The starting design is a two-helix minibinder that lies along a long helix of its target, a winged helix-turn-helix transcriptional regulator from an Actinomycetales bacterium.

Target: MEPRSDSRPPYLVVADQLRRRIVAGEFASGDQLPAGRELAEEYGVAPNTVLSAIRLLRDEGLVASQQGRGTFVRDVDLADVGSAAGSPEYQELLERLEGIQSLVESLDARVREIERTVQPSSGEPAEG

Starting design: SSSDRRQLEELLVEVEEAERQRDRLERRAERTGSSEALRELLRKAKQAFRSLRRRIRRLLRAA

This is the structural model for those sequences.
């Protein structure tokens, strides 16, 4: 049995973990999330990964950004958040997106391999 | 070689099938009032498939 090392995109993992912390009450309504740089260090990911995760949480209605003041947990009923943010339809979209990204990487690797075998022997054609 | 050509044609079919999955996802995302983040990721995937098709077609011409 071989474990998969090409799991979910990092931004989905970060978003899932932050969502769980919000639902568990680690961040209360109105609390400010740590800065993106701090989150990037905490999770060991690139800053753009955290930005993508935060954008996803904002689209789910869990957080809001206030210009110059950061990102804050919204005042929402956690039961309603579970219904809206965790809907089966939304979760299915995220899973399918993960699958699409995995397909891109797999196909890219296979094309790259063929490109490598075609290019190394570049003899010049005869010039007439 | 005929083996390389068949492999490339098979890859092209796989890319086209994956692109149809992406397009279906894009339609669903539009219907649900999708986020800009989700649309950006779908756009990136579209560009990646376009690049893959171009590269495969180039290899087919050389084969």
């Amino acid at each position: 049995m071989e474990p998969r090392s090409d799991s979910r995109p990092p931004y989905l993992v970060v978003a899932d973990q932050l969502r769980r912390r919000i639902v568990a009450g680690e961040f209360a309504s109105g609390d400010q999330l740590p800065a993106g740089r701090e989150l990037a260090e905490e999770y060991g990911v690139a800053p753009n990964t955290v930005l993508s995760a935060i954008r996803l949480l904002r689209d789910e209605g869990l957080v809001a950004s206030q210009q110059g003041r950061g990102t804050f947990v919204r005042d929402v009923d956690l039961a309603d958040v579970g219904s809206a943010a965790g809907s089966p339809e939304y979760q299915e979209l995220l899973e399918r997106l993960e699958g699409i990204q995995s397909l891109v990487e797999s196909l890219d690797a296979r094309v790259r391999e063929i490109e490598r075998t075609v290019q190394p022997s570049s003899g010049e054609p005869a010039e007439g | 070689s005929s083996s390389d050509r068949r492999q490339l044609e098979e890859l092209l079919v796989e890319v086209e099938e994956a692109e149809r999955q992406r397009d279906r996802l894009e339609r669903r995302a539009e219907r649900t009032g999708s986020s800009e983040a989700l649309r950006e990721l779908l756009r990136k995937a579209k560009q990646a498939f376009r690049s893959l098709r171009r590269r495969i077609r180039r290899l087919l011409r050389a084969a």

Binder helix 1 meets a hydrophobic stripe, running from target Leu93 to Ile114, through residues including Leu8, Leu11, Val15 and Leu25. Helix 2 adds Leu41, Leu42, Ala48, Phe49, Leu52, Ile56 and Leu59, while binder Glu14, Arg28 and Arg55 form salt bridges. Residues numbered above 63 are the target's, and the rest are the binder's unless labelled otherwise. All structures and binding outcomes here are computed, and none is confirmed by measurement.

Round 1 tries p.Ser35Tyr/p.Glu36Asp/p.Phe49Glu/p.Arg55Glu. Ser35 has no steady partner, Glu36 grazes target Arg55 and Asp59, and Phe49 covers Ile100 and Val104. Binder Arg55 bridges Asp108 and Glu115 and rests on Val111, near Arg112. The set has a neutral influence on predicted binding, so the start remains the running best. Glu49 only skims the stripe and Glu55 faces the like-charged Glu115, but the binder shifts and gains contacts with Tyr90, Leu107 and Ile114, which may compensate.

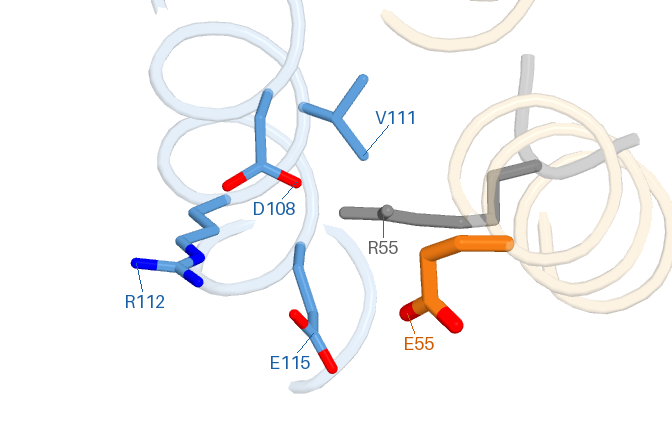
The p.Arg55Glu change, old side chain gray and new orange, with target Asp108, Val111, Arg112 and Glu115 in blue. Each close-up shows one of several predicted models, with close polar atoms joined by dashes; the text counts only contacts that most of the models share.

Round 2 makes p.Leu11Glu, where leucine lies against Arg110 and Val111. With it introduced, predicted affinity holds steady, and the change is not kept. Glu11 forms a salt bridge with Arg110 but leaves Val111, apparently an even trade.

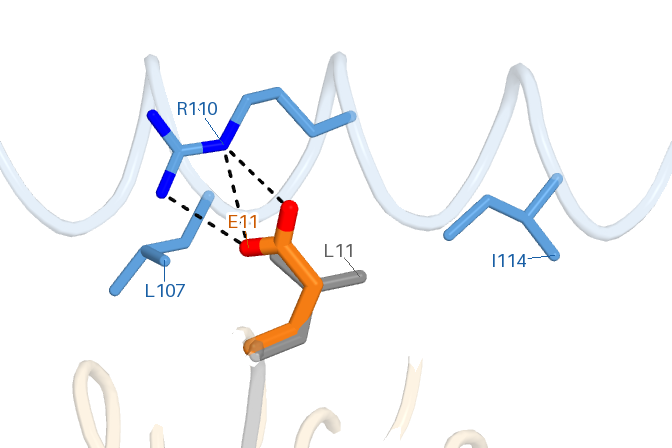
The p.Leu11Glu change beside target Leu107, Arg110 and Ile114.

Round 3 combines p.Leu11Gln/p.Arg28Lys/p.Ser35Ala/p.Arg55Gln. Besides revisiting Leu11, Ser35 and the salt-bridging Arg55, it replaces Arg28, which pairs with Glu92 and touches Leu93 near the like-charged Arg96. This sequence is predicted to bind far more loosely and is dropped. It cannot be placed reliably on the target, so no contacts explain the loss.

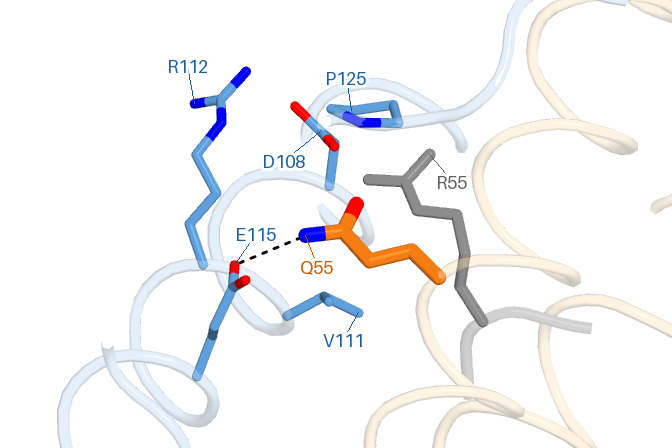
The p.Arg55Gln change with target Asp108, Val111, Arg112 and Glu115.

Round 4 makes p.Leu41Pro in helix 2, where leucine rests on Leu97. The change favors predicted binding and gives the new running best. Pro41 still touches Leu97, while the binder shifts so that Glu14 reaches Leu107 and Arg55 moves clear of Arg112. Proline usually strains a helix, but here it may help by adjusting how the binder sits.

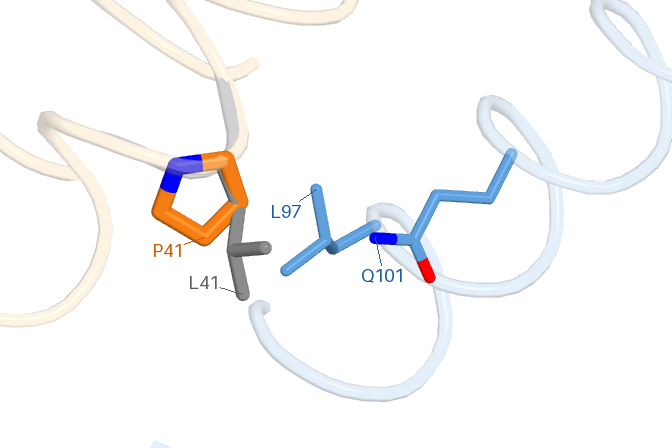
The p.Leu41Pro change beside target Leu97 and Gln101.

Round 5 tests p.Glu14Val/p.Arg22Ala/p.Leu25Met/p.Arg55Lys. Glu14 touches Leu107 and pairs with Arg110, Arg22 leans on Ile100, Leu25 nestles among Leu93, Arg96, Leu97 and Ile100, and Arg55 bridges Asp108 and Glu115. With these introduced, computed affinity falls, and the running best stands. The bridges to Arg110 and Asp108 disappear, Ala22 reaches nothing, and Met25 misses Leu97. Together these losses probably outweigh new contacts at the ends of the interface.

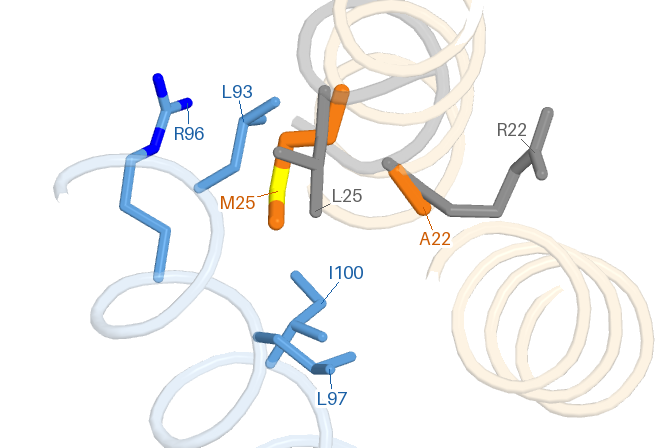
The p.Leu25Met/p.Arg22Ala changes with target Leu93, Arg96, Leu97 and Ile100.

Round 6 brings p.Gln7Met/p.Ala18Val/p.Gln21Leu/p.Ala37Leu. Gln7 touches Ile114, Ala18 meets Leu103, Gln21 brushes Ile100 and Leu103, and Ala37 sits on Tyr90. The sequence is expected to bind far more loosely and is set aside. Leu21 settles on Ile100 and Leu37 reaches target Glu60, but Val15, Arg22 and Ala48 lose their contacts. The added bulk may push the binder out of register.

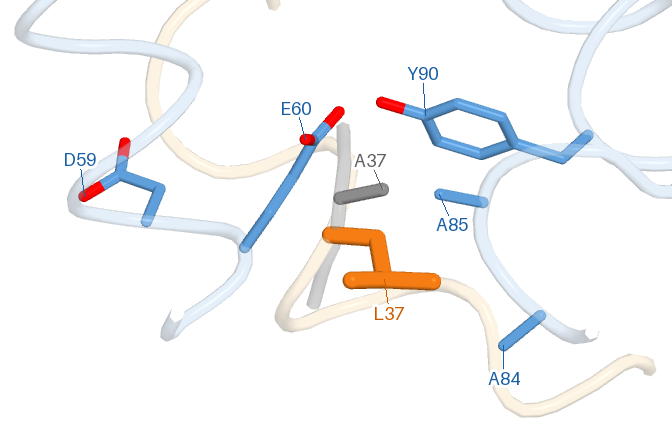
The p.Ala37Leu change near target Asp59, Glu60 and Tyr90.

Round 7 tries p.Glu14Met/p.Thr32Trp/p.Phe49Glu/p.Arg55Met. Glu14 pairs with Arg110, Thr32 grazes Leu93, Phe49 covers Ile100 and Val104, and Arg55 bridges Asp108 and Glu115. The set strongly disfavors predicted binding and is discarded. No dependable placement emerges. Losing salt bridges on both helices along with an aromatic contact may be too much, though no single change can be blamed.

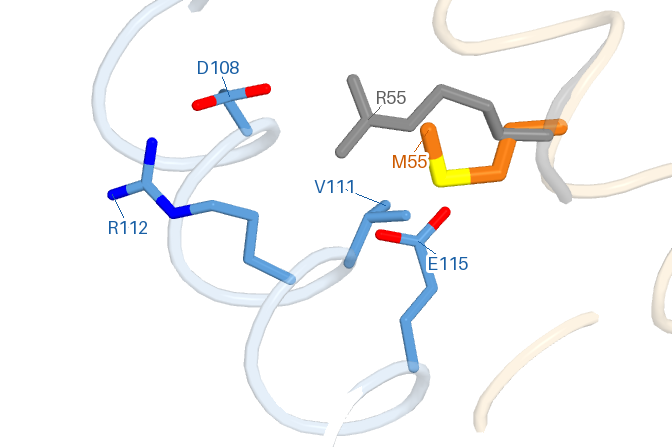
The p.Arg55Met change overlaid on the earlier pose, with target Asp108, Val111, Arg112 and Glu115.

Round 8 makes p.Arg28Glu, reversing a charge that pairs with Glu92 and lies over Leu93, close to Arg96. With it introduced, modelled affinity holds steady, and Arg28 stays. Glu28 keeps Leu93 and pairs with Arg96, so one salt bridge seems simply to replace another.

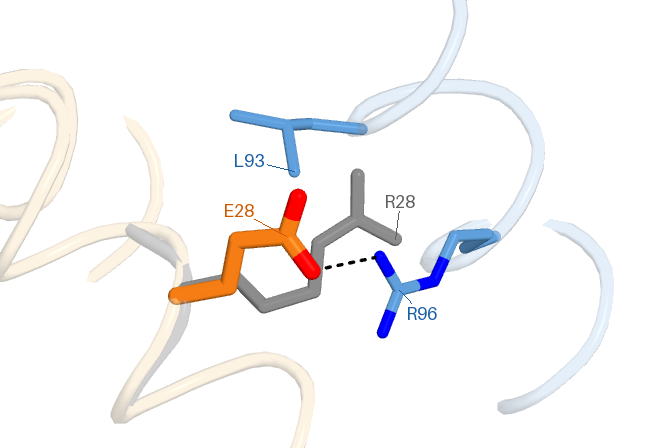
The p.Arg28Glu change beside target Leu93 and Arg96.

Round 9 makes p.Leu38Phe in helix 2, where leucine touches Leu93. The sequence is predicted to bind with unchanged tightness and is not adopted. The ring spreads over Tyr90, Leu93, Leu94 and Leu97 as the binder shifts. The contacts do not explain why this broader coverage brings no gain.

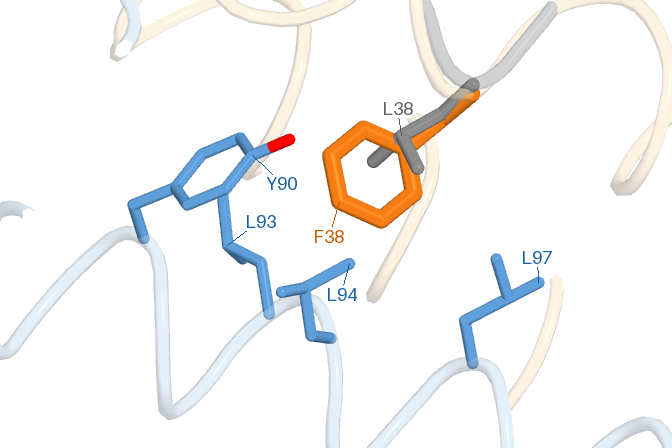
The p.Leu38Phe change with target Tyr90, Leu93, Leu94 and Leu97.

Round 10 combines p.Leu11Phe/p.Leu25Ile/p.Ala29Asp/p.Phe49Tyr. Leu11 lies on Arg110, Leu25 spans Leu93 to Ile100, Ala29 skims Leu93, and Phe49 covers Ile100 and Val104. Together the changes strongly disfavor computed binding, and none is kept. Phe11 adds Leu107 and Val111, but Ile25 and Arg22 lose Ile100, Val15 leaves Leu107, and the bridge from Glu14 to Arg110 breaks. The new shapes probably unseat helix 1.

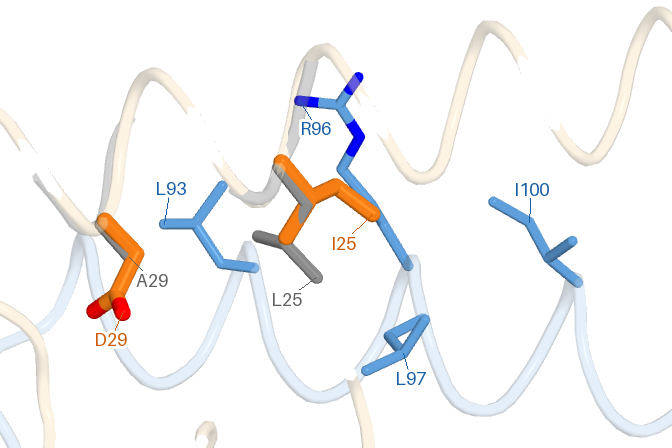
The p.Leu25Ile/p.Ala29Asp changes with target Leu93, Arg96, Leu97 and Ile100.

Round 11 tests p.Glu30Arg/p.Leu38Phe/p.Arg39Met/p.Lys46Glu. Of the old residues, only Leu38 has a steady partner, Leu93. With these introduced, predicted affinity stays level, and the running best stands. Phe38 adds Leu94 and Leu97, while the other new residues stay out of contact. Glu14 slips off Leu107 and Leu25 off Ile100, perhaps offsetting any benefit.

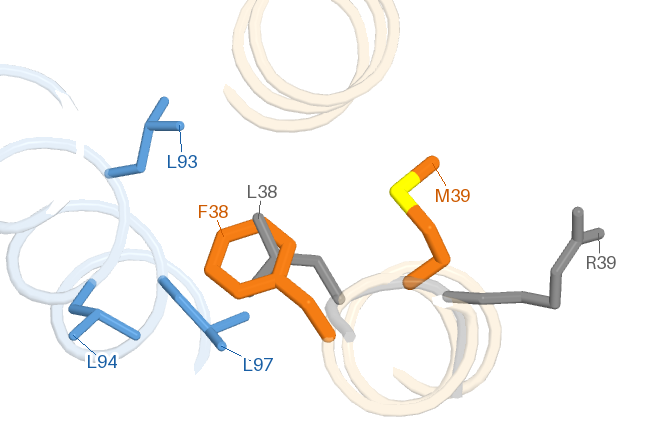
The p.Leu38Phe/p.Arg39Met changes with target Leu93, Leu94 and Leu97.

Round 12 brings p.Asp4Ile/p.Ala18Gly/p.Arg28Glu/p.Leu38Phe. Asp4 has no steady partner, Ala18 meets Leu103, Arg28 pairs with Glu92, and both Arg28 and Leu38 touch Leu93. The sequence is predicted to bind more tightly and becomes the running best. Phe38 covers Tyr90, Leu93, Leu94 and Leu97. The other contacts are light: Ile4 with Ile114 and Val118, Gly18 with Leu103, and Glu28 with Leu93 and Arg96. As the binder shifts, Gln21 replaces Arg22 on Ile100, Val15 leaves Leu107, and Phe49 reaches Leu103. Neither Glu28 nor Phe38 helps alone, so the gain presumably comes from Ile4, Gly18 or the combination.

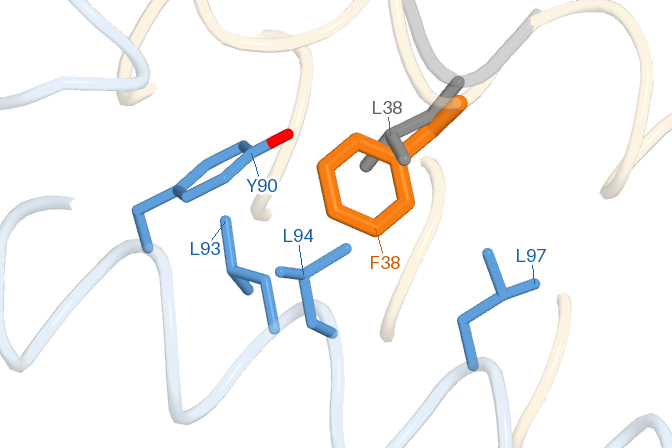
The p.Leu38Phe change among target Tyr90, Leu93, Leu94 and Leu97.

Round 13 tries p.Gly18Tyr/p.Ala37His/p.Phe38Ile/p.Leu42Glu. Gly18 and Ala37 brush Leu103 and Tyr90 respectively, Phe38 spans Tyr90 to Leu97, and Leu42 rests on Leu97. With these introduced, modelled affinity falls sharply, and the set is dropped. Tyr18 meets Leu103 and Leu107, and His37 touches target Leu56 and Tyr90, with a backbone hydrogen bond to target Tyr11. However, Ile38 retains only Leu97, Glu42 loses contact, and Phe49 leaves Leu103. Thinner hydrophobic coverage by helix 2 is a plausible cause.

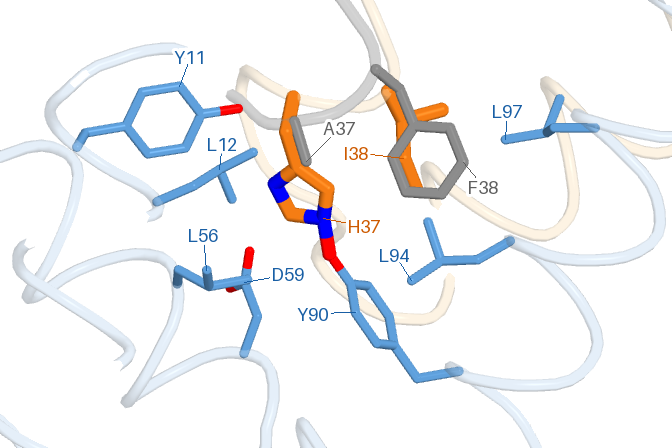
The p.Phe38Ile/p.Ala37His changes with target Tyr11, Leu56, Tyr90, Leu94 and Leu97.

Round 14 makes p.Gln21Glu in helix 1, where glutamine leans on Ile100. Predicted affinity holds steady, and Gln21 stays. Glu21 keeps that contact and adds a salt bridge to Arg96, whose benefit may be cancelled by the cost of drawing the charges out of water.

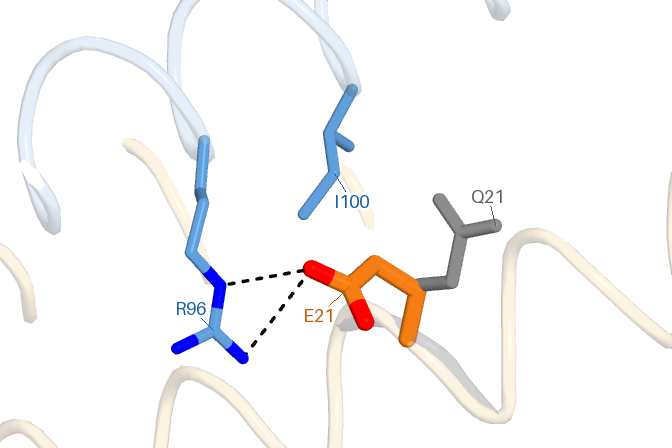
The p.Gln21Glu change beside target Arg96 and Ile100.

Round 15 makes p.Leu25Val, shortening the side chain among Leu93, Arg96, Leu97 and Ile100. The sequence is expected to bind about as tightly, and Leu25 stays. Val25 retains only Arg96 and Ile100, which may be tolerable because Phe38 also covers Leu93 and Leu97.

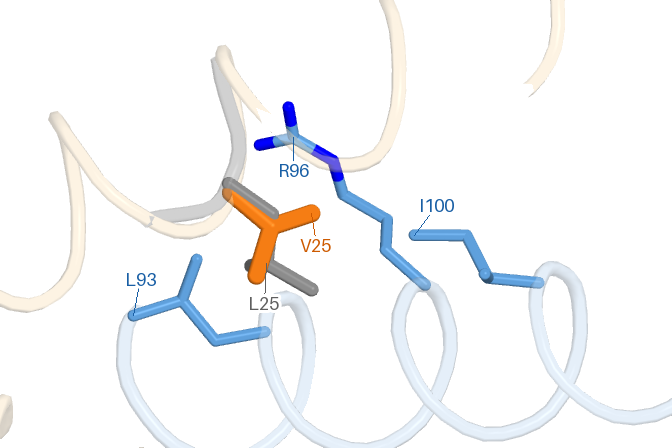
The p.Leu25Val change with target Leu93, Arg96 and Ile100.

Round 16 makes p.Glu36Gln early in helix 2, where glutamate has no steady partner. The change has a neutral influence on computed binding and is not kept. Gln36 also stays out of contact, which probably explains the indifference.

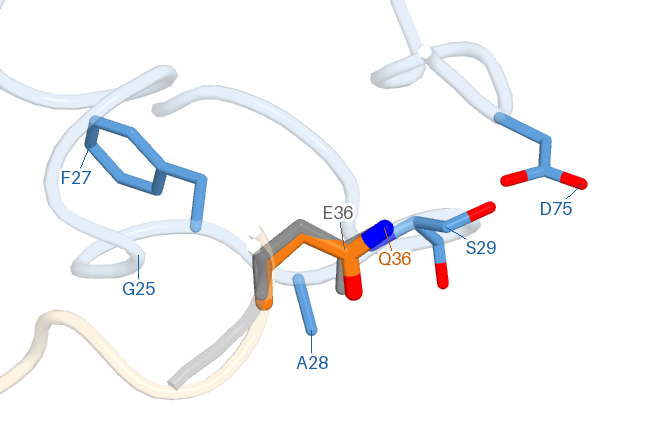
The p.Glu36Gln change with target Phe27, Ala28, Ser29 and Asp75.

The overall best is the round 12 design, which carries p.Asp4Ile/p.Ala18Gly/p.Arg28Glu/p.Leu38Phe/p.Leu41Pro. Its interface is modelled with confidence, and it is predicted to bind far better than the start.

Final design: SSSIRRQLEELLVEVEEGERQRDRLEREAERTGSSEAFREPLRKAKQAFRSLRRRIRRLLRAA

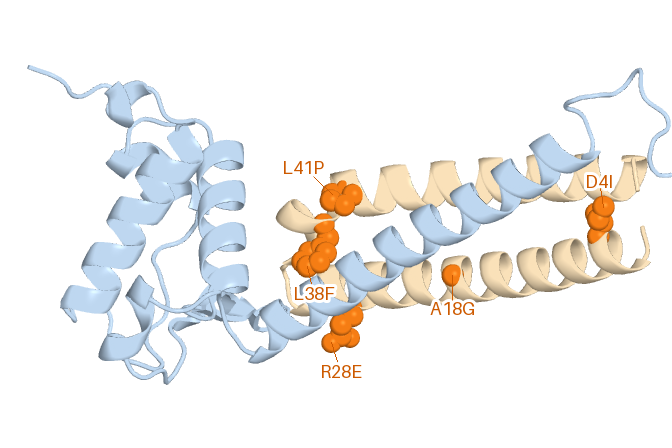
The final complex, target pale blue and binder pale orange, with side chains that differ from the start as orange spheres.

The predictions favor a binder that covers the target's hydrophobic stripe from Tyr90 to Val118. Helix 2 supplies most of the nonpolar side chains: Phe38, Pro41 and Leu42 around Leu97, Ala48 and Phe49 around Val104, and Leu52, Ile56 and Leu59 from Leu107 onward. Helix 1 adds Leu8, Leu11 and an aliphatic residue at 25, where leucine or valine serves. Proline at 41 is the only change that helps on its own. At the edges, an acidic residue at 14 pairs with Arg110, and arginine at 55 pairs with Asp108 and Glu115, although one variant gives up that arginine without net cost.

The predictions do not reward the added or swapped salt bridges at 11, 21 and 28 by themselves. They disfavor combinations that enlarge the small residues at 18 and 37, break the bridge from Glu14, or thin the hydrophobic cover at 38 and 42, though each of those warnings rests on several changes made together.